# Designing a nanobody against PhoB

The target is the phosphate regulon transcriptional regulatory protein PhoB (SphR) from Euzebya, possibly a single domain of it.

Target sequence: MRVLVVDDEPDIRFIIGTSLQRWGYETAEATNAEEAYAICRDDPPDIMLLDVSMPGETGIELLDRLRADDLIPGPTALLSAAFPGQLAGVAADHGVVHLPKPFGLEDLEDLVADLASRVTG

Starting nanobody, numbered sequentially along the chain: QVQLVESGGGSVQAGGSLRLSCAASGSISSFEEMGWFRQAPGKEREGVAALYIRFGIKYYANSVKGRFTVSLDNAKNTVYLQMNSLKPEDTALYYCAADNKLWIYDPLRLDFDYWGQGTQVTVSA

Folding the sequences together gives this model.
Amino acid sequence: MRVLVVDDEPDIRFIIGTSLQRWGYETAEATNAEEAYAICRDDPPDIMLLDVSMPGETGIELLDRLRADDLIPGPTALLSAAFPGQLAGVAADHGVVHLPKPFGLEDLEDLVADLASRVTG
Amino acid sequence: QVQLVESGGGSVQAGGSLRLSCAASGSISSFEEMGWFRQAPGKEREGVAALYIRFGIKYYANSVKGRFTVSLDNAKNTVYLQMNSLKPEDTALYYCAADNKLWIYDPLRLDFDYWGQGTQVTVSA
Repeated sequence: MRVLVVDDEPDIRFIIGTSLQRWGYETAEATNAEEAYAICRDDPPDIMLLDVSMPGETGIELLDRLRADDLIPGPTALLSAAFPGQLAGVAADHGVVHLPKPFGLEDLEDLVADLASRVTG
Repeated sequence: QVQLVESGGGSVQAGGSLRLSCAASGSISSFEEMGWFRQAPGKEREGVAALYIRFGIKYYANSVKGRFTVSLDNAKNTVYLQMNSLKPEDTALYYCAADNKLWIYDPLRLDFDYWGQGTQVTVSA
């Protein structure tokens, strides 16, 4: 089970990636939307954790582009800094789940286990 | 019961240095996060520095970056705050704090579970 972590902050990628590996997942990393897009196209993960607040192309903009190109790789969570204006709106419109920042490692573990349960062969 | 005891506070002239210590009654390696906070008279408490213990990652408030360094000595079960190039604005009661949970994206948050009683730092012009 391979999880892509998309976040522009190196310490965040290190914390999340190291934790995923300890929980038994394989990991891939992207530092921006362009790298994430290329991975989804060329070597798709099973699960994607996608930071919304990235410089340049945001996580929501990336998700829209991936959907338009039929490249969403599997169950996906958006990591956002605040409550979206519409609780269900953005997540429901994109068919993804949402994890508000800040969050604890136990919350992340539970979320990823839930996403993993949704992966279809 | 977890107890955190700060020491090393005192009075110094501007430009001087102090090293604060935070000793824990239990094993420091059992915490996920430790931090240093301060509260000046008439102001709200603010985060100064934090350490994600498992990952060795350190965070600093912008007002102290380049001047303060947080470090951990596992053998002595102690976290330190080395404060260099001190300014009168650094005058405050300094607290050590610890948490059993690691919270991602907000290392200088104010809702830690365990707090010391504080040590006074006074910086004269």

Every structure and every effect on binding described here comes from computation, not experiment.

1. The first design changes Leu102 to Asn in CDR3 of the starting nanobody, which serves as the template until a design improves on it. Leu102 rests against target Leu105, and their backbones share a hydrogen bond. With this substitution, the nanobody is predicted to bind far less strongly. No reliable bound structure emerges, so there are no new contacts to examine. A polar amide is probably a poor partner for the target's leucine.

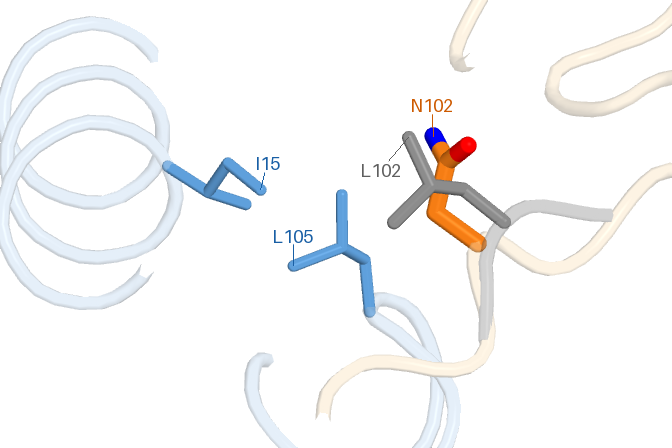
Binder Leu102 to Asn near target Ile15 and Leu105, with the old side chain gray, the new one orange and target residues blue. Only one of the repeated predictions is pictured each time, with dashes for its possible hydrogen bonds; the description keeps to bonds found in a majority of the models.

2. Binder Tyr105 to Gly removes a CDR3 side chain that hydrogen-bonds to target Asp7 and lies against target Ile12, Lys101 and Phe103. Applied to the template, it is predicted to disfavor binding. Glycine only grazes target Pro102, and a new contact between binder Tyr59 and target Asp11 does not make up the difference. Losing both the ring and its hydroxyl is the likely cost.

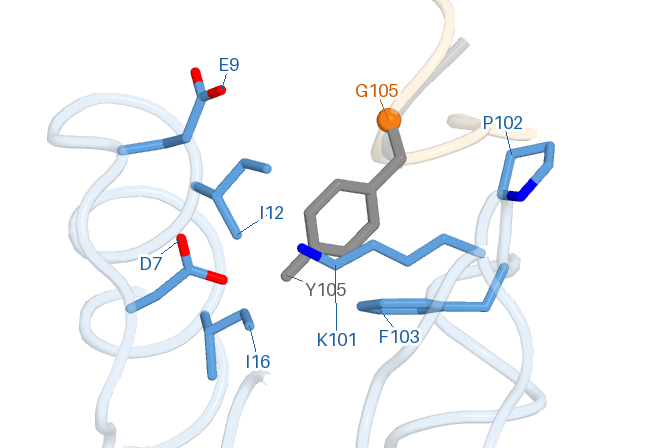
Binder Tyr105 to Gly, with target residues including Asp7, Ile12, Lys101 and Phe103.

3. Binder Phe55 to Leu alters a CDR2 residue that touches target Phe14, Ile15, Thr18 and Leu105. Given this substitution, the model expects greatly diminished binding. The complex cannot be placed with confidence. Since leucine is also hydrophobic, this helical surface may need the broad, flat face of an aromatic ring.

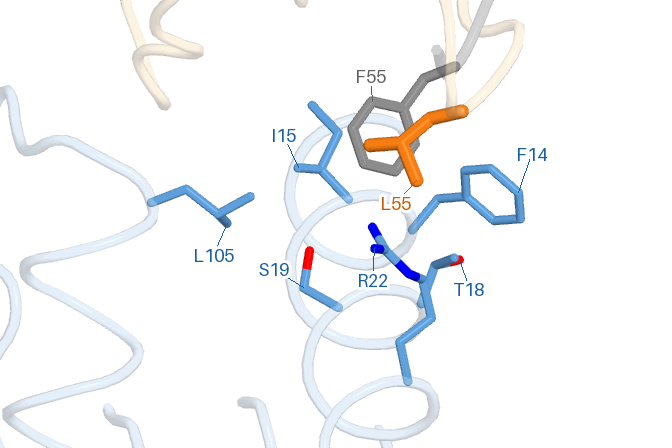
Binder Phe55 to Leu, with target residues including Phe14, Ile15, Thr18 and Leu105.

4. Binder Ile57 to Val shortens a CDR2 side chain that meets target Asp11, Phe14 and Ile15. The predicted result is parity with the template, which stays unchanged. Valine reaches the same residues, suggesting that isoleucine's extra carbon adds little.

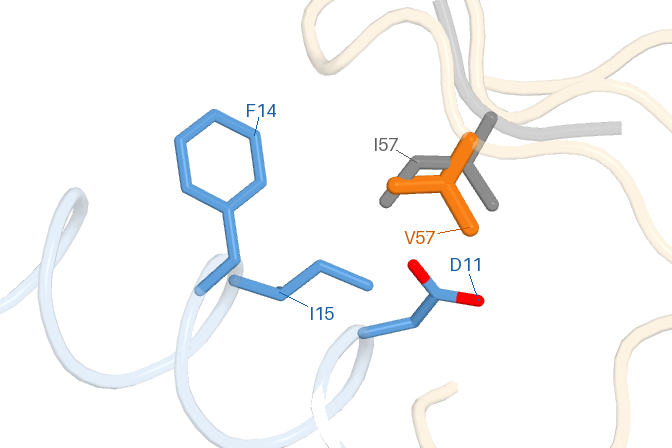
Binder Ile57 to Val beside target Asp11, Phe14 and Ile15.

5. Binder Leu102 to Phe puts a ring in place of the branched side chain beside target Leu105. So altered, the nanobody is expected to bind less strongly. Phenylalanine keeps the backbone hydrogen bond and the Leu105 contact, and also reaches target Ile15. The contacts alone do not explain the loss, though a rigid ring may fit this space awkwardly.

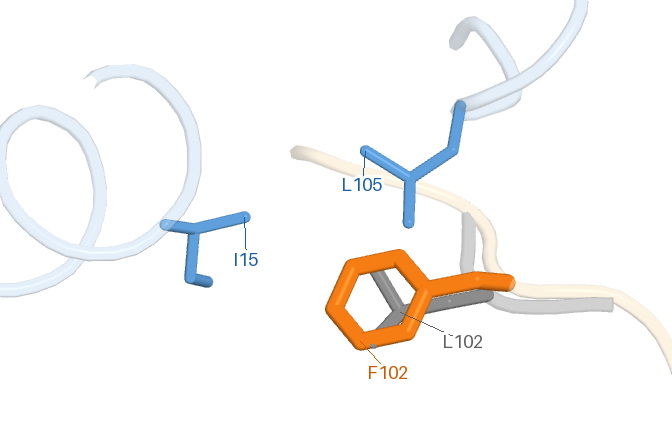
Binder Leu102 to Phe beside target Ile15 and Leu105.

6. Binder Lys101 to His changes a CDR3 residue with no lasting contact with the target. The substitution is predicted to be binding-neutral and is not kept. Histidine makes no steady contact either, so lysine's positive charge seems to matter little here.

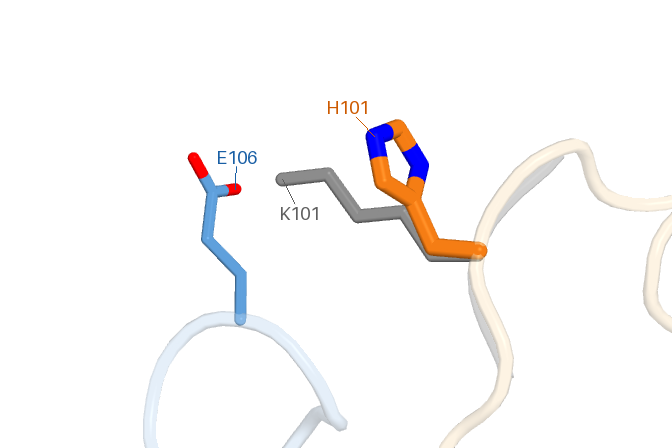
Binder Lys101 to His near target Glu106.

7. Binder Leu102 to Ala trims the side chain resting on target Leu105 to a methyl group. The model expects diminished binding. Both the backbone hydrogen bond and the contact with Leu105 survive, but alanine probably covers too little of that residue. A contact can persist while contributing less.

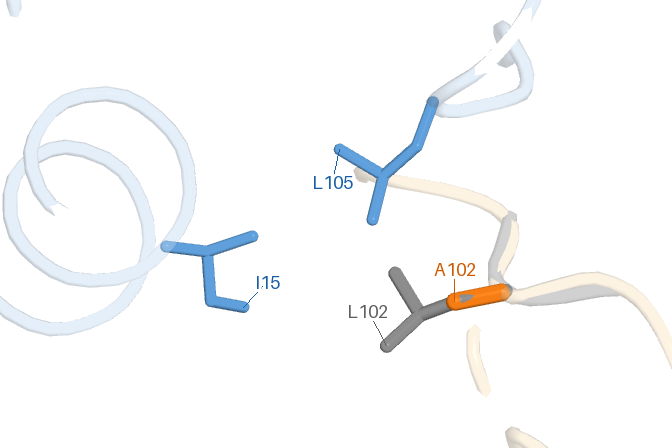
Binder Leu102 to Ala beside target Ile15 and Leu105.

8. Binder Asp106 to Gly removes a CDR3 side chain at a position touching target Pro102. Computed binding is on a par with the template, which is retained. Glycine just brushes the proline, while binder Ile104 picks up target Ile16. Either the aspartate contributes little or the new contact offsets its loss.

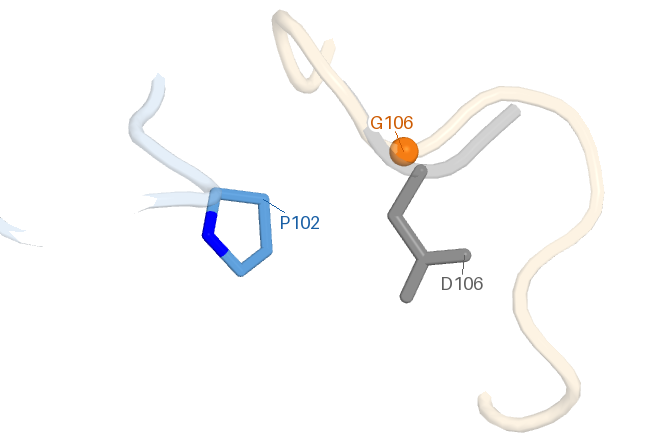
Binder Asp106 to Gly beside target Pro102.

9. Binder Leu102 to Trp places the largest side chain where leucine meets target Leu105. This nanobody is predicted to bind far less strongly, and the model finds no convincing way to seat it. Together with the phenylalanine result, this suggests limited room, with a bulky ring perhaps pushing the paired backbones apart.

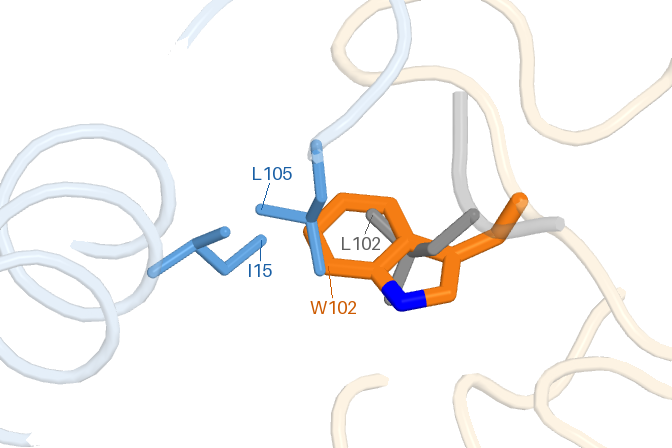
Binder Leu102 to Trp near target Ile15 and Leu105.

10. Binder Tyr105 to Asn replaces the residue that bonds to target Asp7 and touches target Ile12, Lys101 and Phe103. In the model, this disfavors binding. Asparagine retains only the Lys101 contact. It can donate hydrogen bonds, but it is probably too short to reach Asp7 and, like glycine, has no ring to cover the hydrophobic residues.

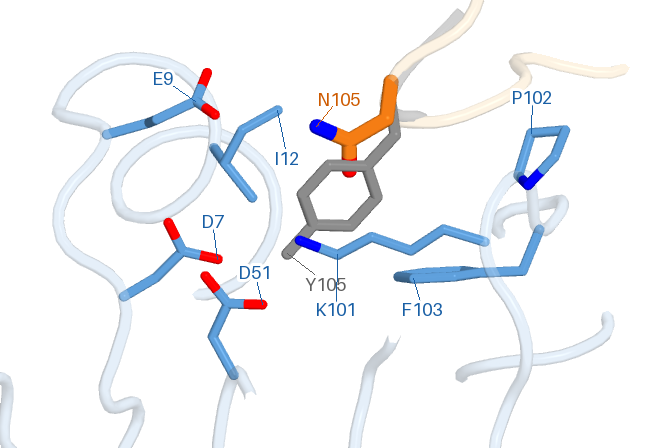
Binder Tyr105 to Asn, with target residues including Asp7, Ile12, Lys101 and Phe103.

11. Binder Ile104 to Leu moves the branch point of a CDR3 side chain that touches target Ile15, Phe103 and Leu105. The position also forms a backbone hydrogen bond with Phe103. The model expects improved binding, and this design becomes the template. Leucine keeps the bond and the Ile15 and Phe103 contacts, gives up Leu105, and gains target Ile12 and Ile16. Its shape may sit a little better among these helical isoleucines in this design.

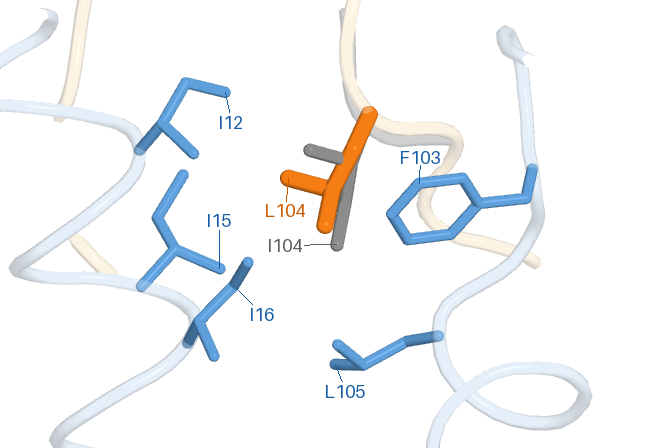
Binder Ile104 to Leu among target Ile12, Ile15, Ile16, Phe103 and Leu105.

12. Binder Pro107 to Val changes a CDR3 residue that has no steady contact with the target. The prediction is parity with the new template, so proline stays. Valine also remains clear of the target, and the loop apparently does not depend on proline's rigidity here.

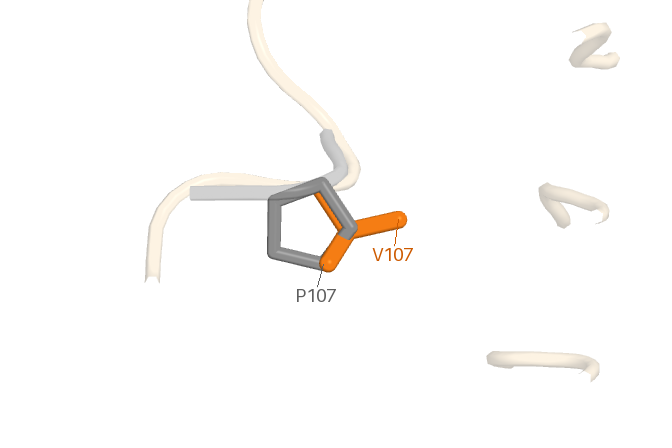
Binder Pro107 to Val, with no target residue close enough to draw.

13. Binder Glu33 to Met replaces a charged CDR1 residue that makes no lasting contact with the target. With this substitution, the nanobody is predicted to bind more strongly, and it becomes the template. Methionine makes no such contact either, but binder Leu110 takes over from Asp106 in touching target Pro102. Direct contacts do not explain the gain. One possibility is that a nonpolar residue here helps support CDR3.

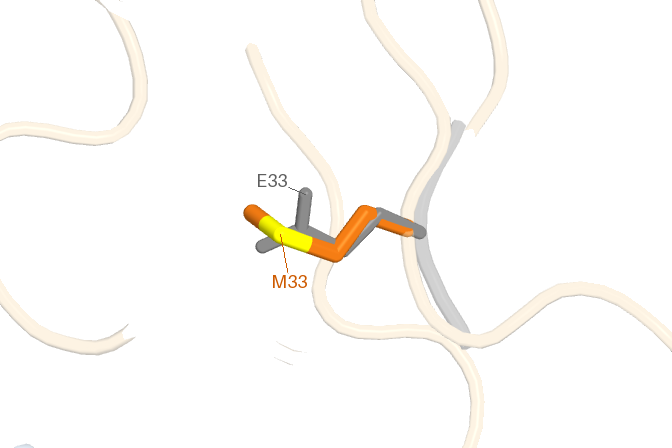
Binder Glu33 to Met, with no target residue close enough to draw.

14. Binder Leu102 to Asp, made in the template carrying Met33 and Leu104, introduces a negative charge where leucine meets target Leu105. It is predicted to disfavor binding sharply. The backbone hydrogen bond and Leu105 contact remain, and binder Leu104 now touches that residue too. The likely penalty comes from shielding a carboxylate from water against a nonpolar side chain, echoing the asparagine result.

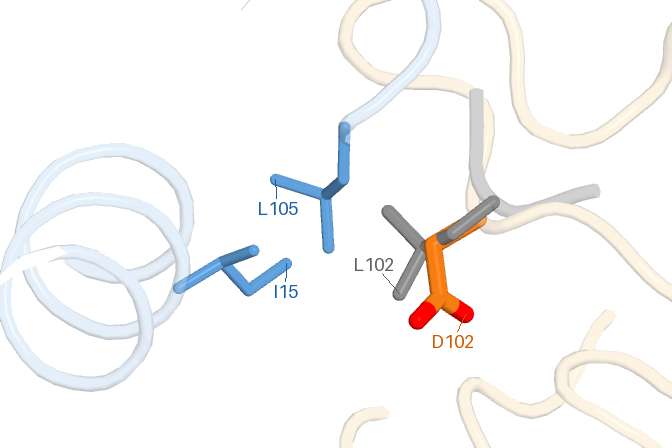
Binder Leu102 to Asp beside target Ile15 and Leu105.

15. Binder Leu102 to Thr sets a smaller, hydroxyl-bearing residue in leucine's place against target Leu105. The model expects essentially unaltered binding, and the template keeps leucine. Threonine preserves the contact and the backbone bond. Binder Phe55 also touches target Leu105, and Asp106 replaces Leu110 against target Pro102. Some polarity is therefore tolerated, perhaps because threonine's compact branch can offer a methyl group to the target while its hydroxyl faces water.

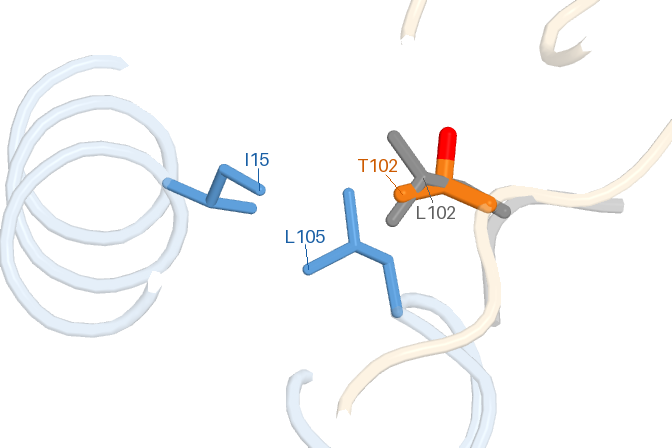
Binder Leu102 to Thr beside target Ile15 and Leu105.

16. Binder Leu104 to Ile restores the original residue, now with Met33 present. In this template, leucine touches target Ile15, Ile16 and Phe103 and bonds to the Phe103 backbone. The predicted result is parity, so leucine stays. Isoleucine keeps all these interactions and adds target Ile12 and Leu105. Both shapes can thus reach the helical isoleucines, and leucine's earlier advantage may be modest or dependent on the rest of the nanobody.

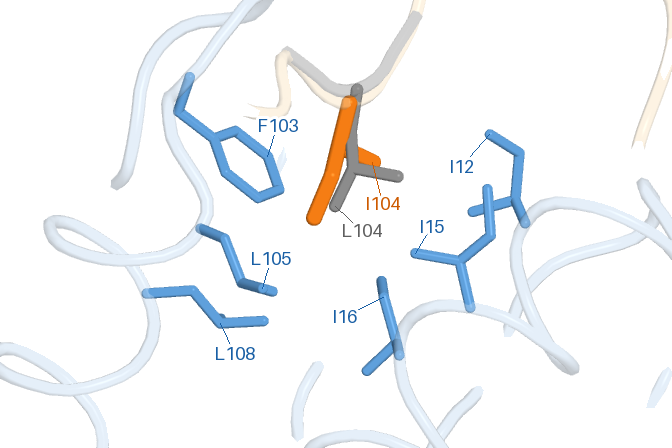
Binder Leu104 to Ile, with target residues including Ile12, Ile15, Ile16, Phe103 and Leu105.

17. Binder Leu108 to Glu puts a charge at a CDR3 position with no steady target contact. This nanobody is predicted to bind less strongly, and the template stands. Glutamate does not engage the target, but binder Trp103 loses its contact with target Pro102. The effect appears indirect, and leucine may help hold the loop in shape.

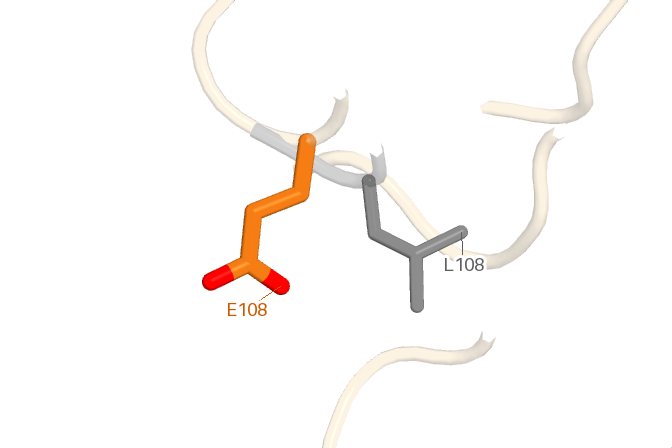
Binder Leu108 to Glu, with no target residue close enough to draw.

The best design overall is design 13, which carries Glu33 to Met and Ile104 to Leu. It is predicted to bind far better than the starting nanobody, and its interface is modelled with confidence.

Final sequence: QVQLVESGGGSVQAGGSLRLSCAASGSISSFEMMGWFRQAPGKEREGVAALYIRFGIKYYANSVKGRFTVSLDNAKNTVYLQMNSLKPEDTALYYCAADNKLWLYDPLRLDFDYWGQGTQVTVSA

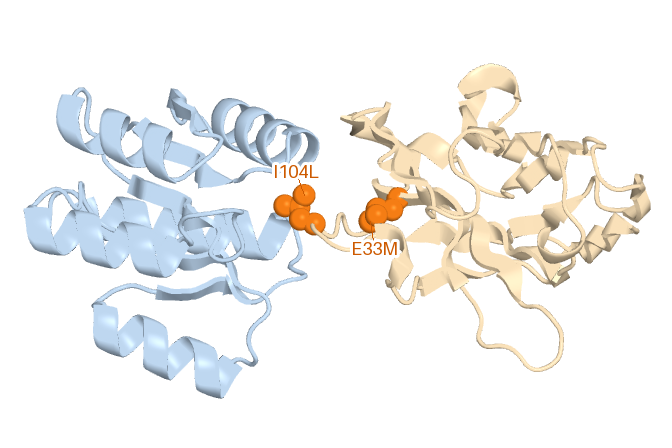
The final complex, with the target pale blue, the binder pale orange and the side chains that differ from the start shown as orange spheres.

The predictions favor a binder that covers the target's hydrophobic surface, from helical Ile12, Phe14, Ile15 and Ile16 across to Pro102, Phe103 and Leu105. CDR3 anchors this arrangement through backbone hydrogen bonds from binder positions 102 and 104 to target Leu105 and Phe103, respectively. Position 102 does best with leucine or threonine. Alanine and phenylalanine fare worse, and asparagine, aspartate and tryptophan far worse. Position 104 suits a branched hydrophobic residue, with leucine matching or beating isoleucine. Position 105 favors tyrosine, which combines ring contacts with a hydrogen bond to target Asp7, over glycine or asparagine.

In CDR2, the predictions favor keeping the ring of Phe55, while position 57 accepts isoleucine or valine. Binder Tyr52, Trp103 and Leu110 also touch the target, and binder Arg54 sits near the like charge of target Arg22, but none of these was varied. Binder positions 101, 106 and 107 each tolerate the one substitution tried. Away from direct contact, the model prefers methionine at 33 and leucine at 108, and glutamate is best avoided at both.